# Side-chain edits in a minibinder against a Vibrionaceae lysozyme

The starting design is an acidic, 68-residue minibinder with three helices. It cannot be placed with confidence on its target, a lysozyme from Vibrionaceae, so none of its residues begins with a known partner.

Starting design: MEFEDDDDEEAERRATGAEFYEQVFGIDDDDEEELEKYADAFDRFMELLEEDEEAGLEIIARLFLAIR

Target: MKYNRLIGTVLFGAVAITGTLEGQRNQAYQDPGGVWTVCFGETAGVRQDMSYSDQQCAMMLASSLNYHNEPLENLHYQLPPNVHIAALDFSYNLGTNALRRSTLYRKLKQRDIEGACQEFNRWVYLNGKDCRVAQNRCRGIVTRREIETQLCLGQISVRDALMKLGHTPSDAEVMYDL

Predicted starting complex, target first:
Amino acid sequence: MKYNRLIGTVLFGAVAITGTLEGQRNQAYQDPGGVWTVCFGETAGVRQDMSYSDQQCAMMLASSLNYHNEPLENLHYQLPPNVHIAALDFSYNLGTNALRRSTLYRKLKQRDIEGACQEFNRWVYLNGKDCRVAQNRCRGIVTRREIETQLCLGQISVRDALMKLGHTPSDAEVMYDL
Amino acid sequence: MEFEDDDDEEAERRATGAEFYEQVFGIDDDDEEELEKYADAFDRFMELLEEDEEAGLEIIARLFLAIR
């Protein structure tokens, strides 16, 4: 398989952003619907008592993001990396069908990047409830859409987003093991 | 169409590596020595993704674990 330099950037950035936003649980657990789940929300083939290392969880996330990238691969042009990472996080969080149906995706197909970036903030409902209303206890979705928006518009970097989420990435160690 | 030579390729590589690190880590690096290190690391990462997807994904996983 061949990758261009922009694909590698997108995949790493998406792993960093989505991995931080999803949280990680290395041992299988049941979600509220009874579905066996592990790592960053993976469910395919997950059974009770399955457990994965941090490395295995991160690799599973990278593979799952490649699956969720399919609608974006079908664009007739290459997205700027920051736009691509934001849209991929959206696809992971809400599903590829939600992305395909969105005005966001339609604007991406029309090459209206800035217009597409403005569409994330419309997606603030969970199970019919407006997550902007404190009583609905899903404010994290609003925060996620805002991070996607700021990243898409180039207002923040991946590092800025991670710092906003409470992390302080180490710059030096990344350089020495490539 | 213009022919690209080795100097043009290296300049593009350095710019791509610097852009990668700036966008991902927020590093603004005007130091030419550090810029070259970023470019070399990025090229190695891209080569691994192309040659061995599992090895490339493993590098991505290591980078993620280092920054979280």

All structures and binding effects here are computed rather than measured, and may be mistaken. Each variant carries a pair of edits to the binder and is compared with the baseline, the best design up to that point.

## Positions along the three helices

Ile60Leu+Arg62Phe alters two residues of helix 3. The modelled interface is plausibly about as stable as before, and the starting design remains the baseline. Trading a charge for an aromatic ring, alongside a conservative swap, yields no dependable pose.

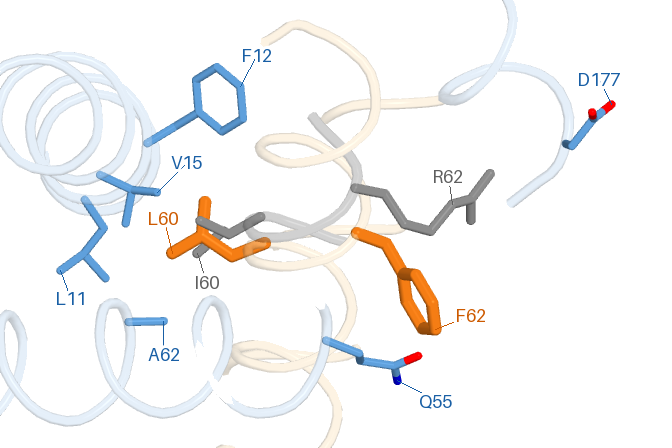
Ile60Leu+Arg62Phe, with old side chains in gray, new ones in orange and target Leu11, Phe12, Val15, Gln55, Ala62 and Asp177 in blue. Here and below, any dashes link polar atoms that lie close in one sampled model; the text goes by what most predictions agree on, which may be fewer bonds.

Phe25Tyr+Gly26Met adds a hydroxyl at the end of helix 1 and a side chain in the following loop. This variant is predicted to bind more weakly than the baseline and is dropped. Its placement is uncertain, though the loop may need the flexibility of glycine.

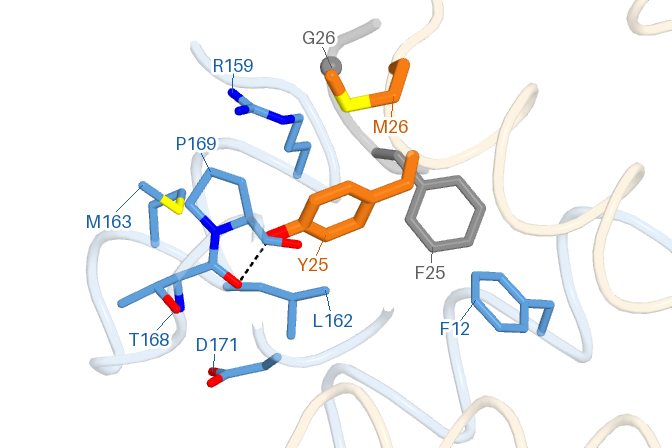
Phe25Tyr+Gly26Met with target residues including Phe12, Arg159, Leu162 and Asp171.

Phe20His+Ala61Pro, in helices 1 and 3, leaves a weaker predicted binder and is not kept. No contacts can be assigned. Proline may disrupt helix 3, and histidine offers less hydrophobic surface than phenylalanine.

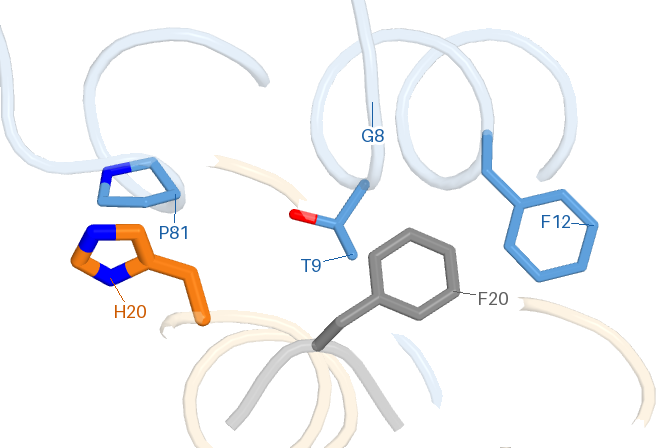
Phe20His with target Gly8, Thr9, Phe12 and Pro81.

Met46His+Phe64Ser puts polar side chains at hydrophobic positions in helices 2 and 3. The modelled interface is plausibly less stable, so the baseline stands. Lost nonpolar packing could be responsible, but the pose is too uncertain to tell.

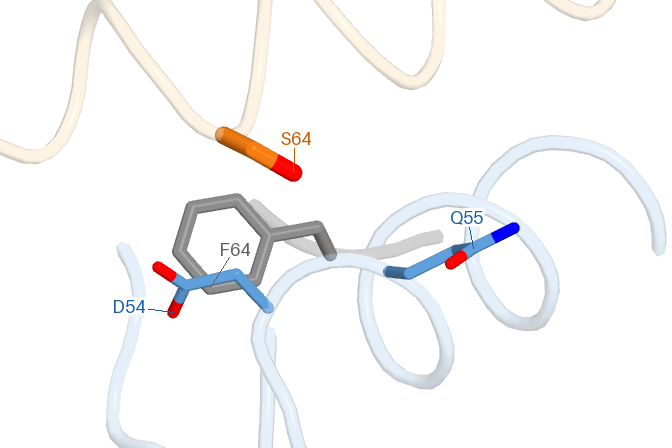
Phe64Ser with target Asp54 and Gln55, the old binder overlaid on the new pose.

Phe42Leu+Ala66Pro removes a ring from helix 2 and places proline late in helix 3. Predicted binding is weaker, and the pair is discarded. The binder again lacks a reliable position; proline, which has no backbone NH, may fray the helix end.

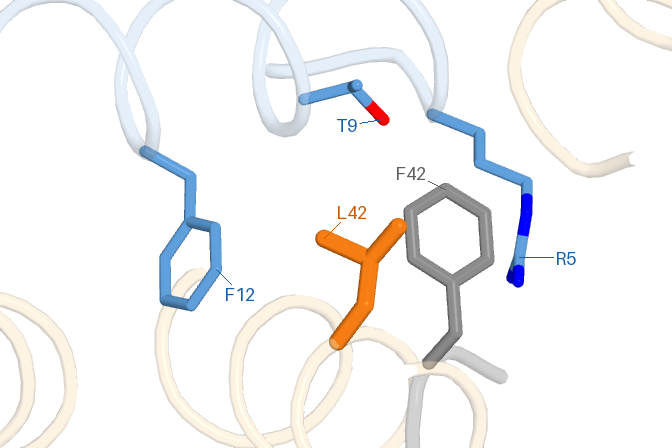
Phe42Leu with target Arg5, Thr9 and Phe12.

Val24Ile+Arg44Tyr slightly enlarges a branched residue in helix 1 and replaces a charge in helix 2. It leaves a binder expected to be weaker and is set aside. There are no trustworthy contacts to explain the result.

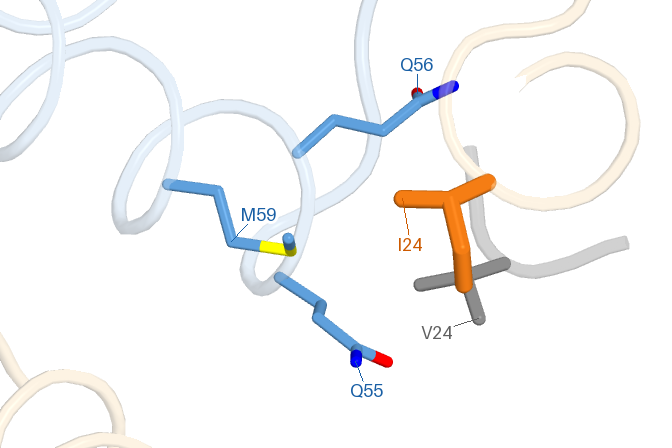
Val24Ile with target Gln55, Gln56 and Met59, the old binder overlaid on the new pose.

Lys37Ile+Arg68Asn removes positive charges from helix 2 and the C-terminus. The computed interface is plausibly less stable, and the baseline is unchanged. The pose remains unresolved, although either charge could have paired with an acidic residue.

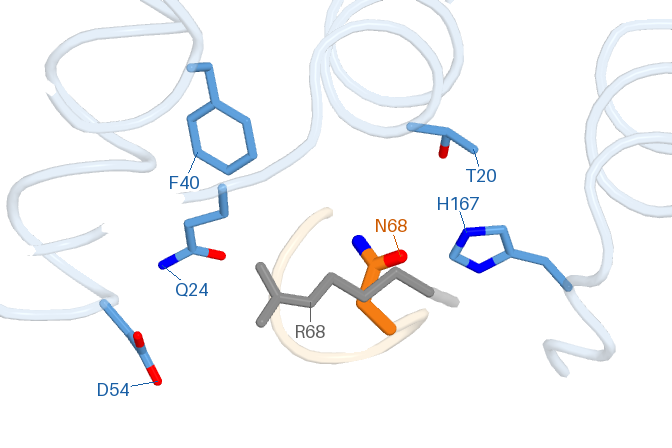
Arg68Asn with target Thr20, Gln24, Phe40, Asp54 and His167.

## The faces of helices 1 and 2

Val24Phe+Glu34Ala introduces a ring in helix 1 and trims an acidic side chain in helix 2, at positions with no assigned partners. This variant is predicted to bind more strongly and becomes the baseline. It adopts a defined pose, with Phe24 resting against target Phe12, Gly13, Val158 and Leu162, while Ala34 only grazes target Tyr176. The ring plausibly fills a hydrophobic hollow over the target glycine that valine and isoleucine cannot span, although its effect is not separated from that of Ala34.

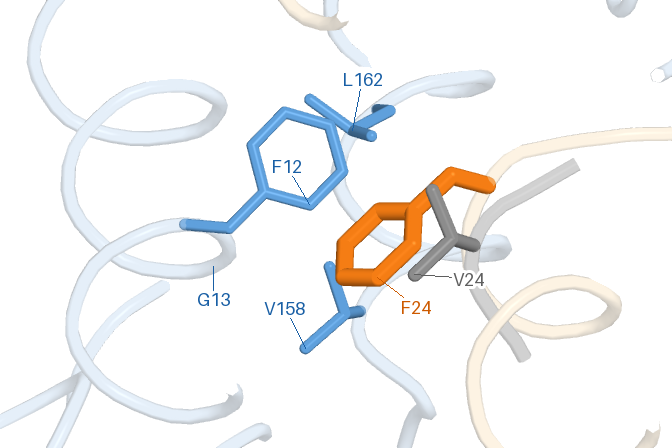
Val24Phe with target Phe12, Gly13, Val158 and Leu162, the old binder overlaid on the new pose.

Ala34Leu+Phe42Trp enlarges the alanine near target Tyr176 and a phenylalanine lying against target Arg5. It leaves a weaker predicted binder and is dropped. Leu34 now meets target Tyr176 fully, Trp42 lies on target Gly8 and Thr9, and Ala41 reaches target Met175. However, Gly26 loses its backbone hydrogen bond with target Ser170, Asp43 its salt bridge with target Arg5, and Met46 its contact with target Asn4. The added bulk may shift the binder at the expense of these interactions.

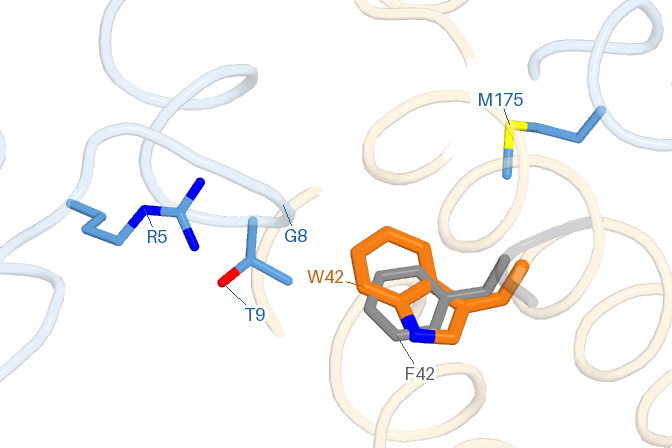
Phe42Trp with target Arg5, Gly8, Thr9 and Met175.

Glu22Tyr+Phe45Asn replaces a glutamate that brushes target Arg159 and a ring that covers target Gly8. The modelled interface is plausibly far less stable, and the pair is rejected. The binder can no longer be placed reliably. A small polar residue at position 45 may undermine both the interface and the packing between helices, though Tyr22 could also contribute.

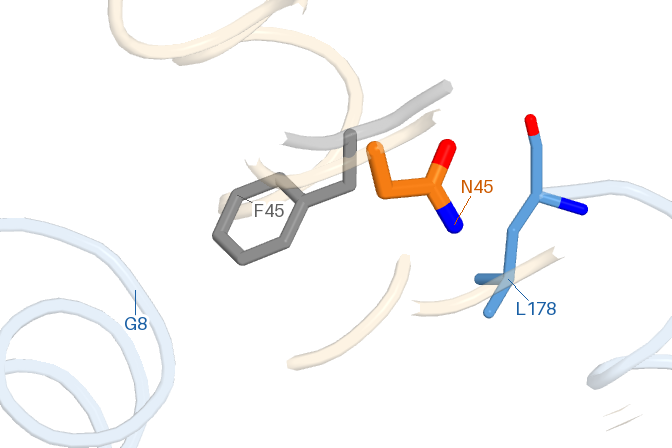
Phe45Asn with target Gly8 and Leu178.

## The C-terminal region and the neighbouring helices

Gln23Glu+Phe64Tyr changes a glutamine in marginal contact with target Thr9, Val158 and Arg159, and a ring seated on target Val15, Ala16, Gly19 and Phe40. Predicted binding is stronger, and both edits are carried forward. Glu23 hydrogen-bonds to the backbone of target Val158 and Arg159, while Tyr64 stays on target Val15, Ala16 and Phe40. Phe25 gains packing against target Phe12, but binder residues 25 and 26 lose backbone hydrogen bonds and Met46 leaves target Asn4. A carboxylate is a good acceptor for backbone NH groups, which may explain part of the gain.

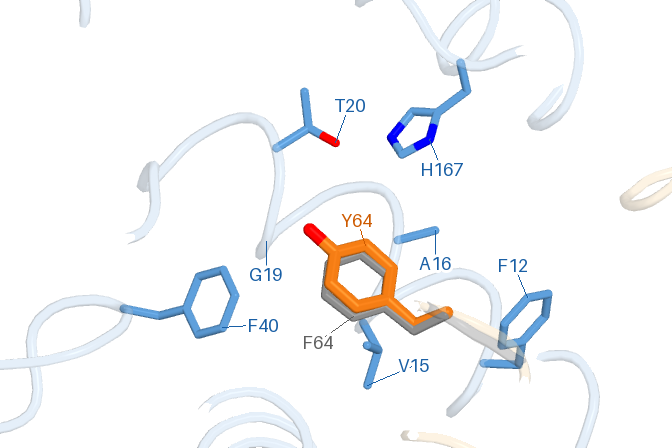
Phe64Tyr with target residues including Val15, Ala16, Gly19 and Phe40.

Ala41Asn+Arg68Ser alters an alanine that lightly touches target Met175 and Leu178, and an arginine that hydrogen-bonds to target Gln24 and forms a salt bridge with target Asp54. It leaves a far weaker predicted binder and is not kept. Ser68 makes neither polar interaction and only skims target His167. Asn41 presses on target Met175, which Phe25 no longer contacts, and Leu65 leaves target Ala58. Serine probably lacks the reach and charge to secure the terminus, while asparagine may suit its nonpolar neighbour poorly.

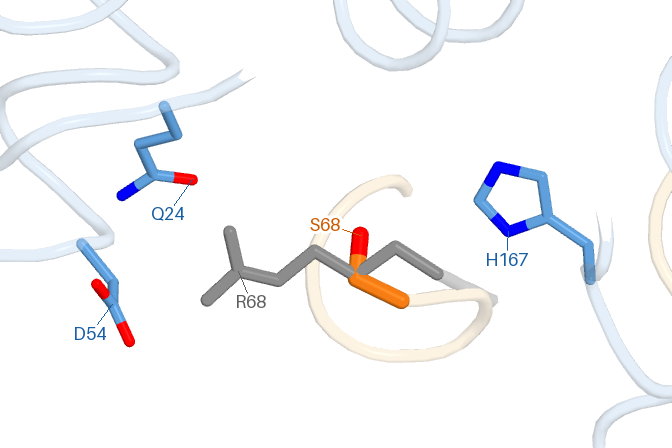
Arg68Ser with target Gln24, Asp54 and His167.

## Helix 2 and the flanking surfaces

Thr16Leu+Met46Phe replaces a threonine just within reach of target Leu6 and a methionine resting on target Arg5 and Ile7. The modelled interface is plausibly more stable, and this variant becomes the baseline. Leu16 only grazes target Thr9 and Phe46 has no persistent target partner, so their contacts do not explain the gain. Elsewhere, Tyr21 meets target Ala172, and Glu23 meets target Ser157 and now bonds to target Arg159 backbone to backbone. Phe25 and Phe45 lose target Phe12 and Gly8, respectively. The edits may act indirectly, by adjusting how the helices sit.

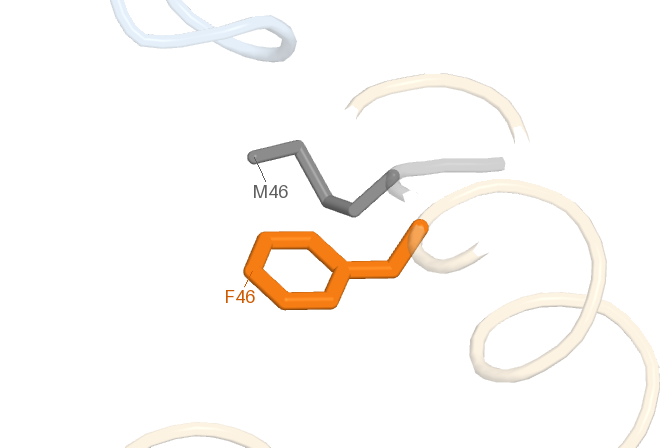
Met46Phe, the old binder overlaid on the new pose, with no target residue near enough to draw.

Asp8Glu+Tyr38Ser changes an aspartate with no regular target contact and a tyrosine that lies against target Ala172, Glu173 and Tyr176, hydrogen-bonding to that glutamate. This variant is predicted to bind far more weakly and is discarded. Ser38 retains only a slight contact with target Tyr176. Tyr21 trades packing on target Ala172 and Met175 for target Val174 and a hydrogen bond to the methionine's backbone. Phe20 also loses target Met175, while Glu23 gains packing on target Arg159. Removal of the tyrosine ring likely loosens this whole patch.

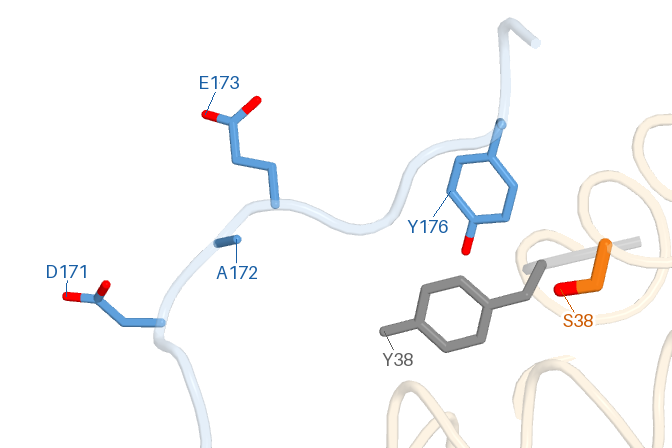
Tyr38Ser with target Asp171, Ala172, Glu173 and Tyr176.

Asp8Glu+Ile59Ala combines the same helix 1 edit with shortening of an isoleucine that contacts target Leu178. It leaves a binder expected to be weaker, and the baseline stands. Glu8 again has no lasting target contact, and Ala59 scarcely reaches the leucine. Lost hydrophobic packing is the likelier cause, although Asp8Glu is not tested alone.

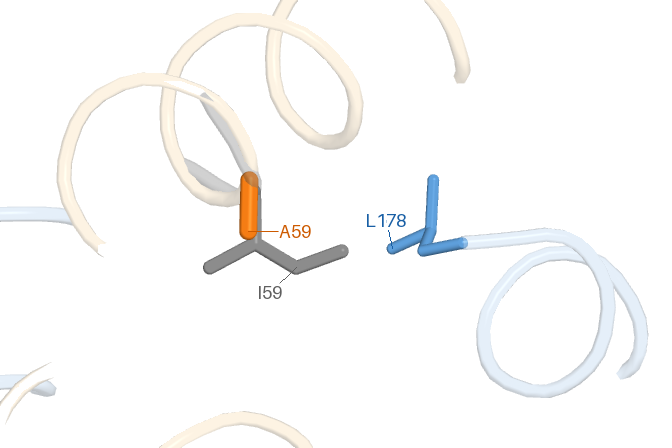
Ile59Ala with target Leu178.

Tyr38Ser+Phe42Val removes two helix 2 rings, one on target Ala172, Glu173 and Tyr176 and the other on target Thr9. The computed interface is plausibly far less stable, and the pair is dropped. Ser38 merely brushes target Tyr176, and Val42 makes no consistent target contact. Phe20 loses target Met175, and Glu23 loses packing on target Val158 and its backbone bond with target Arg159. A new hydrogen bond from the Ile67 backbone to target His167 apparently cannot offset the missing aromatic surface.

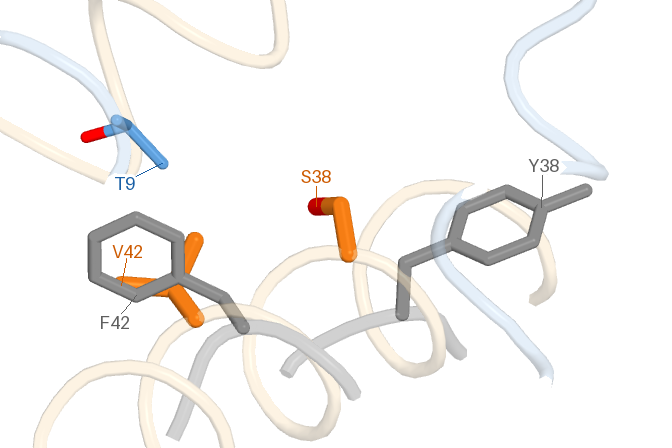
Tyr38Ser+Phe42Val with target Thr9, the old binder overlaid on the new pose.

## Around the end of helix 1

Glu22Lys+Gly56Arg places positive charges in helices 1 and 3, where neither old residue steadily contacts the target. This variant is predicted to bind more strongly and becomes the baseline. Lys22 still has no steady target partner, whereas Arg56 hydrogen-bonds to the backbone of target Leu6 and lies along target Leu11. Arginine plausibly suits this site through its aliphatic stem and hydrogen-donating tip. Replacing a helical glycine and reducing the binder's negative charge may also help.

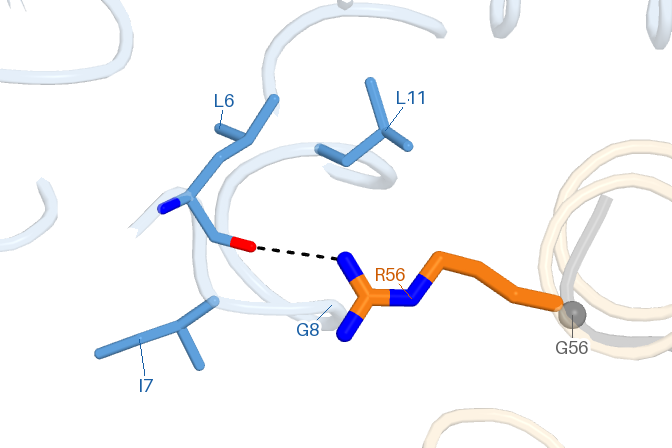
Gly56Arg with target Leu6, Ile7, Gly8 and Leu11.

Glu23Leu+Tyr38Ala replaces the glutamate that engages target Ser157, Val158 and Arg159, and the tyrosine on target Ala172, Glu173 and Tyr176. It leaves a far weaker predicted binder and is rejected. Leu23 turns to target Pro81, Asn82 and Ile85, with a backbone hydrogen bond to target Val158, while Ala38 holds no target contact. Tyr21 loses target Met175, and Phe25 loses target Ser170 and Asp171. The result fits a need for the ring at position 38, though loss of the carboxylate may add to it.

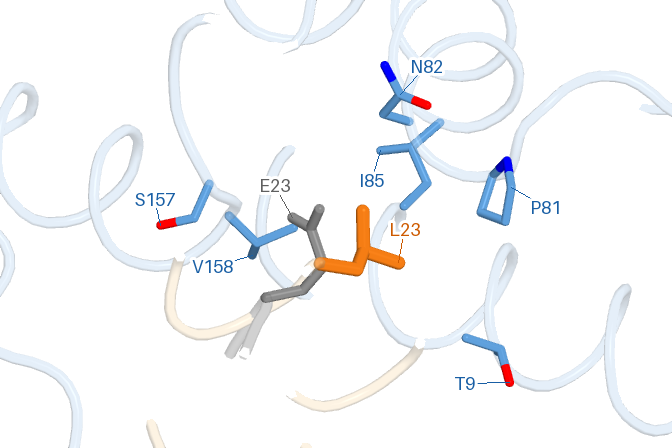
Glu23Leu with target Thr9, Pro81, Asn82, Ile85, Ser157 and Val158.

## The whole interface

The best design is Thr16Leu+Glu22Lys+Gln23Glu+Val24Phe+Glu34Ala+Met46Phe+Gly56Arg+Phe64Tyr. It has a confidently modelled interface and is predicted to bind far better than the starting design.

Final design: MEFEDDDDEEAERRALGAEFYKEFFGIDDDDEEALEKYADAFDRFFELLEEDEEARLEIIARLYLAIR

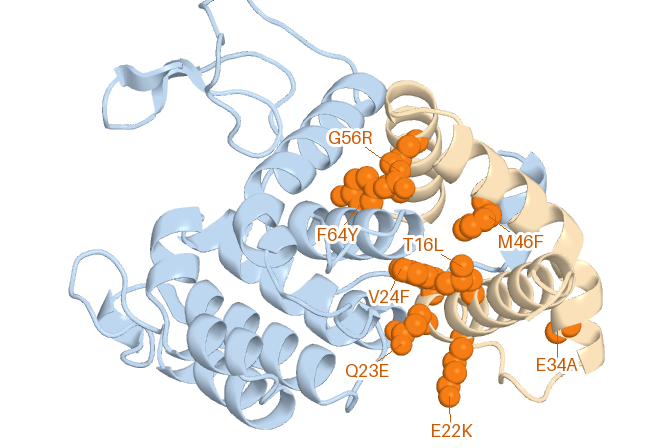
The final complex, with the target in pale blue, the binder in pale orange and side chains that differ from the start as orange spheres.

The predictions favor a broad hydrophobic face around target Phe12 and Met175. Helix 1 supplies aromatic rings at positions 20, 21, 24 and 25, with Phe24 over target Gly13. Helix 2 contributes Tyr38 against target Ala172, Glu173 and Tyr176, a small Ala41, and phenylalanines at 42 and 45. Helix 3 adds aliphatic side chains, including Ile59 on target Leu178 and Ile60, Leu63 and Ile67 on target Phe12, with an aromatic ring at 64.

Around this face, they favor long polar side chains: Glu23 and Arg56 for the target backbone, Lys37 for target Glu173, and Arg68 for target Gln24 and Asp54. Because the edits come in pairs, individual preferences remain inferences. The predictions argue most consistently against shrinking Tyr38, and also against shortening Ile59 or Arg68, resizing Phe42, placing small polar residues in the hydrophobic face, and putting proline in helix 3.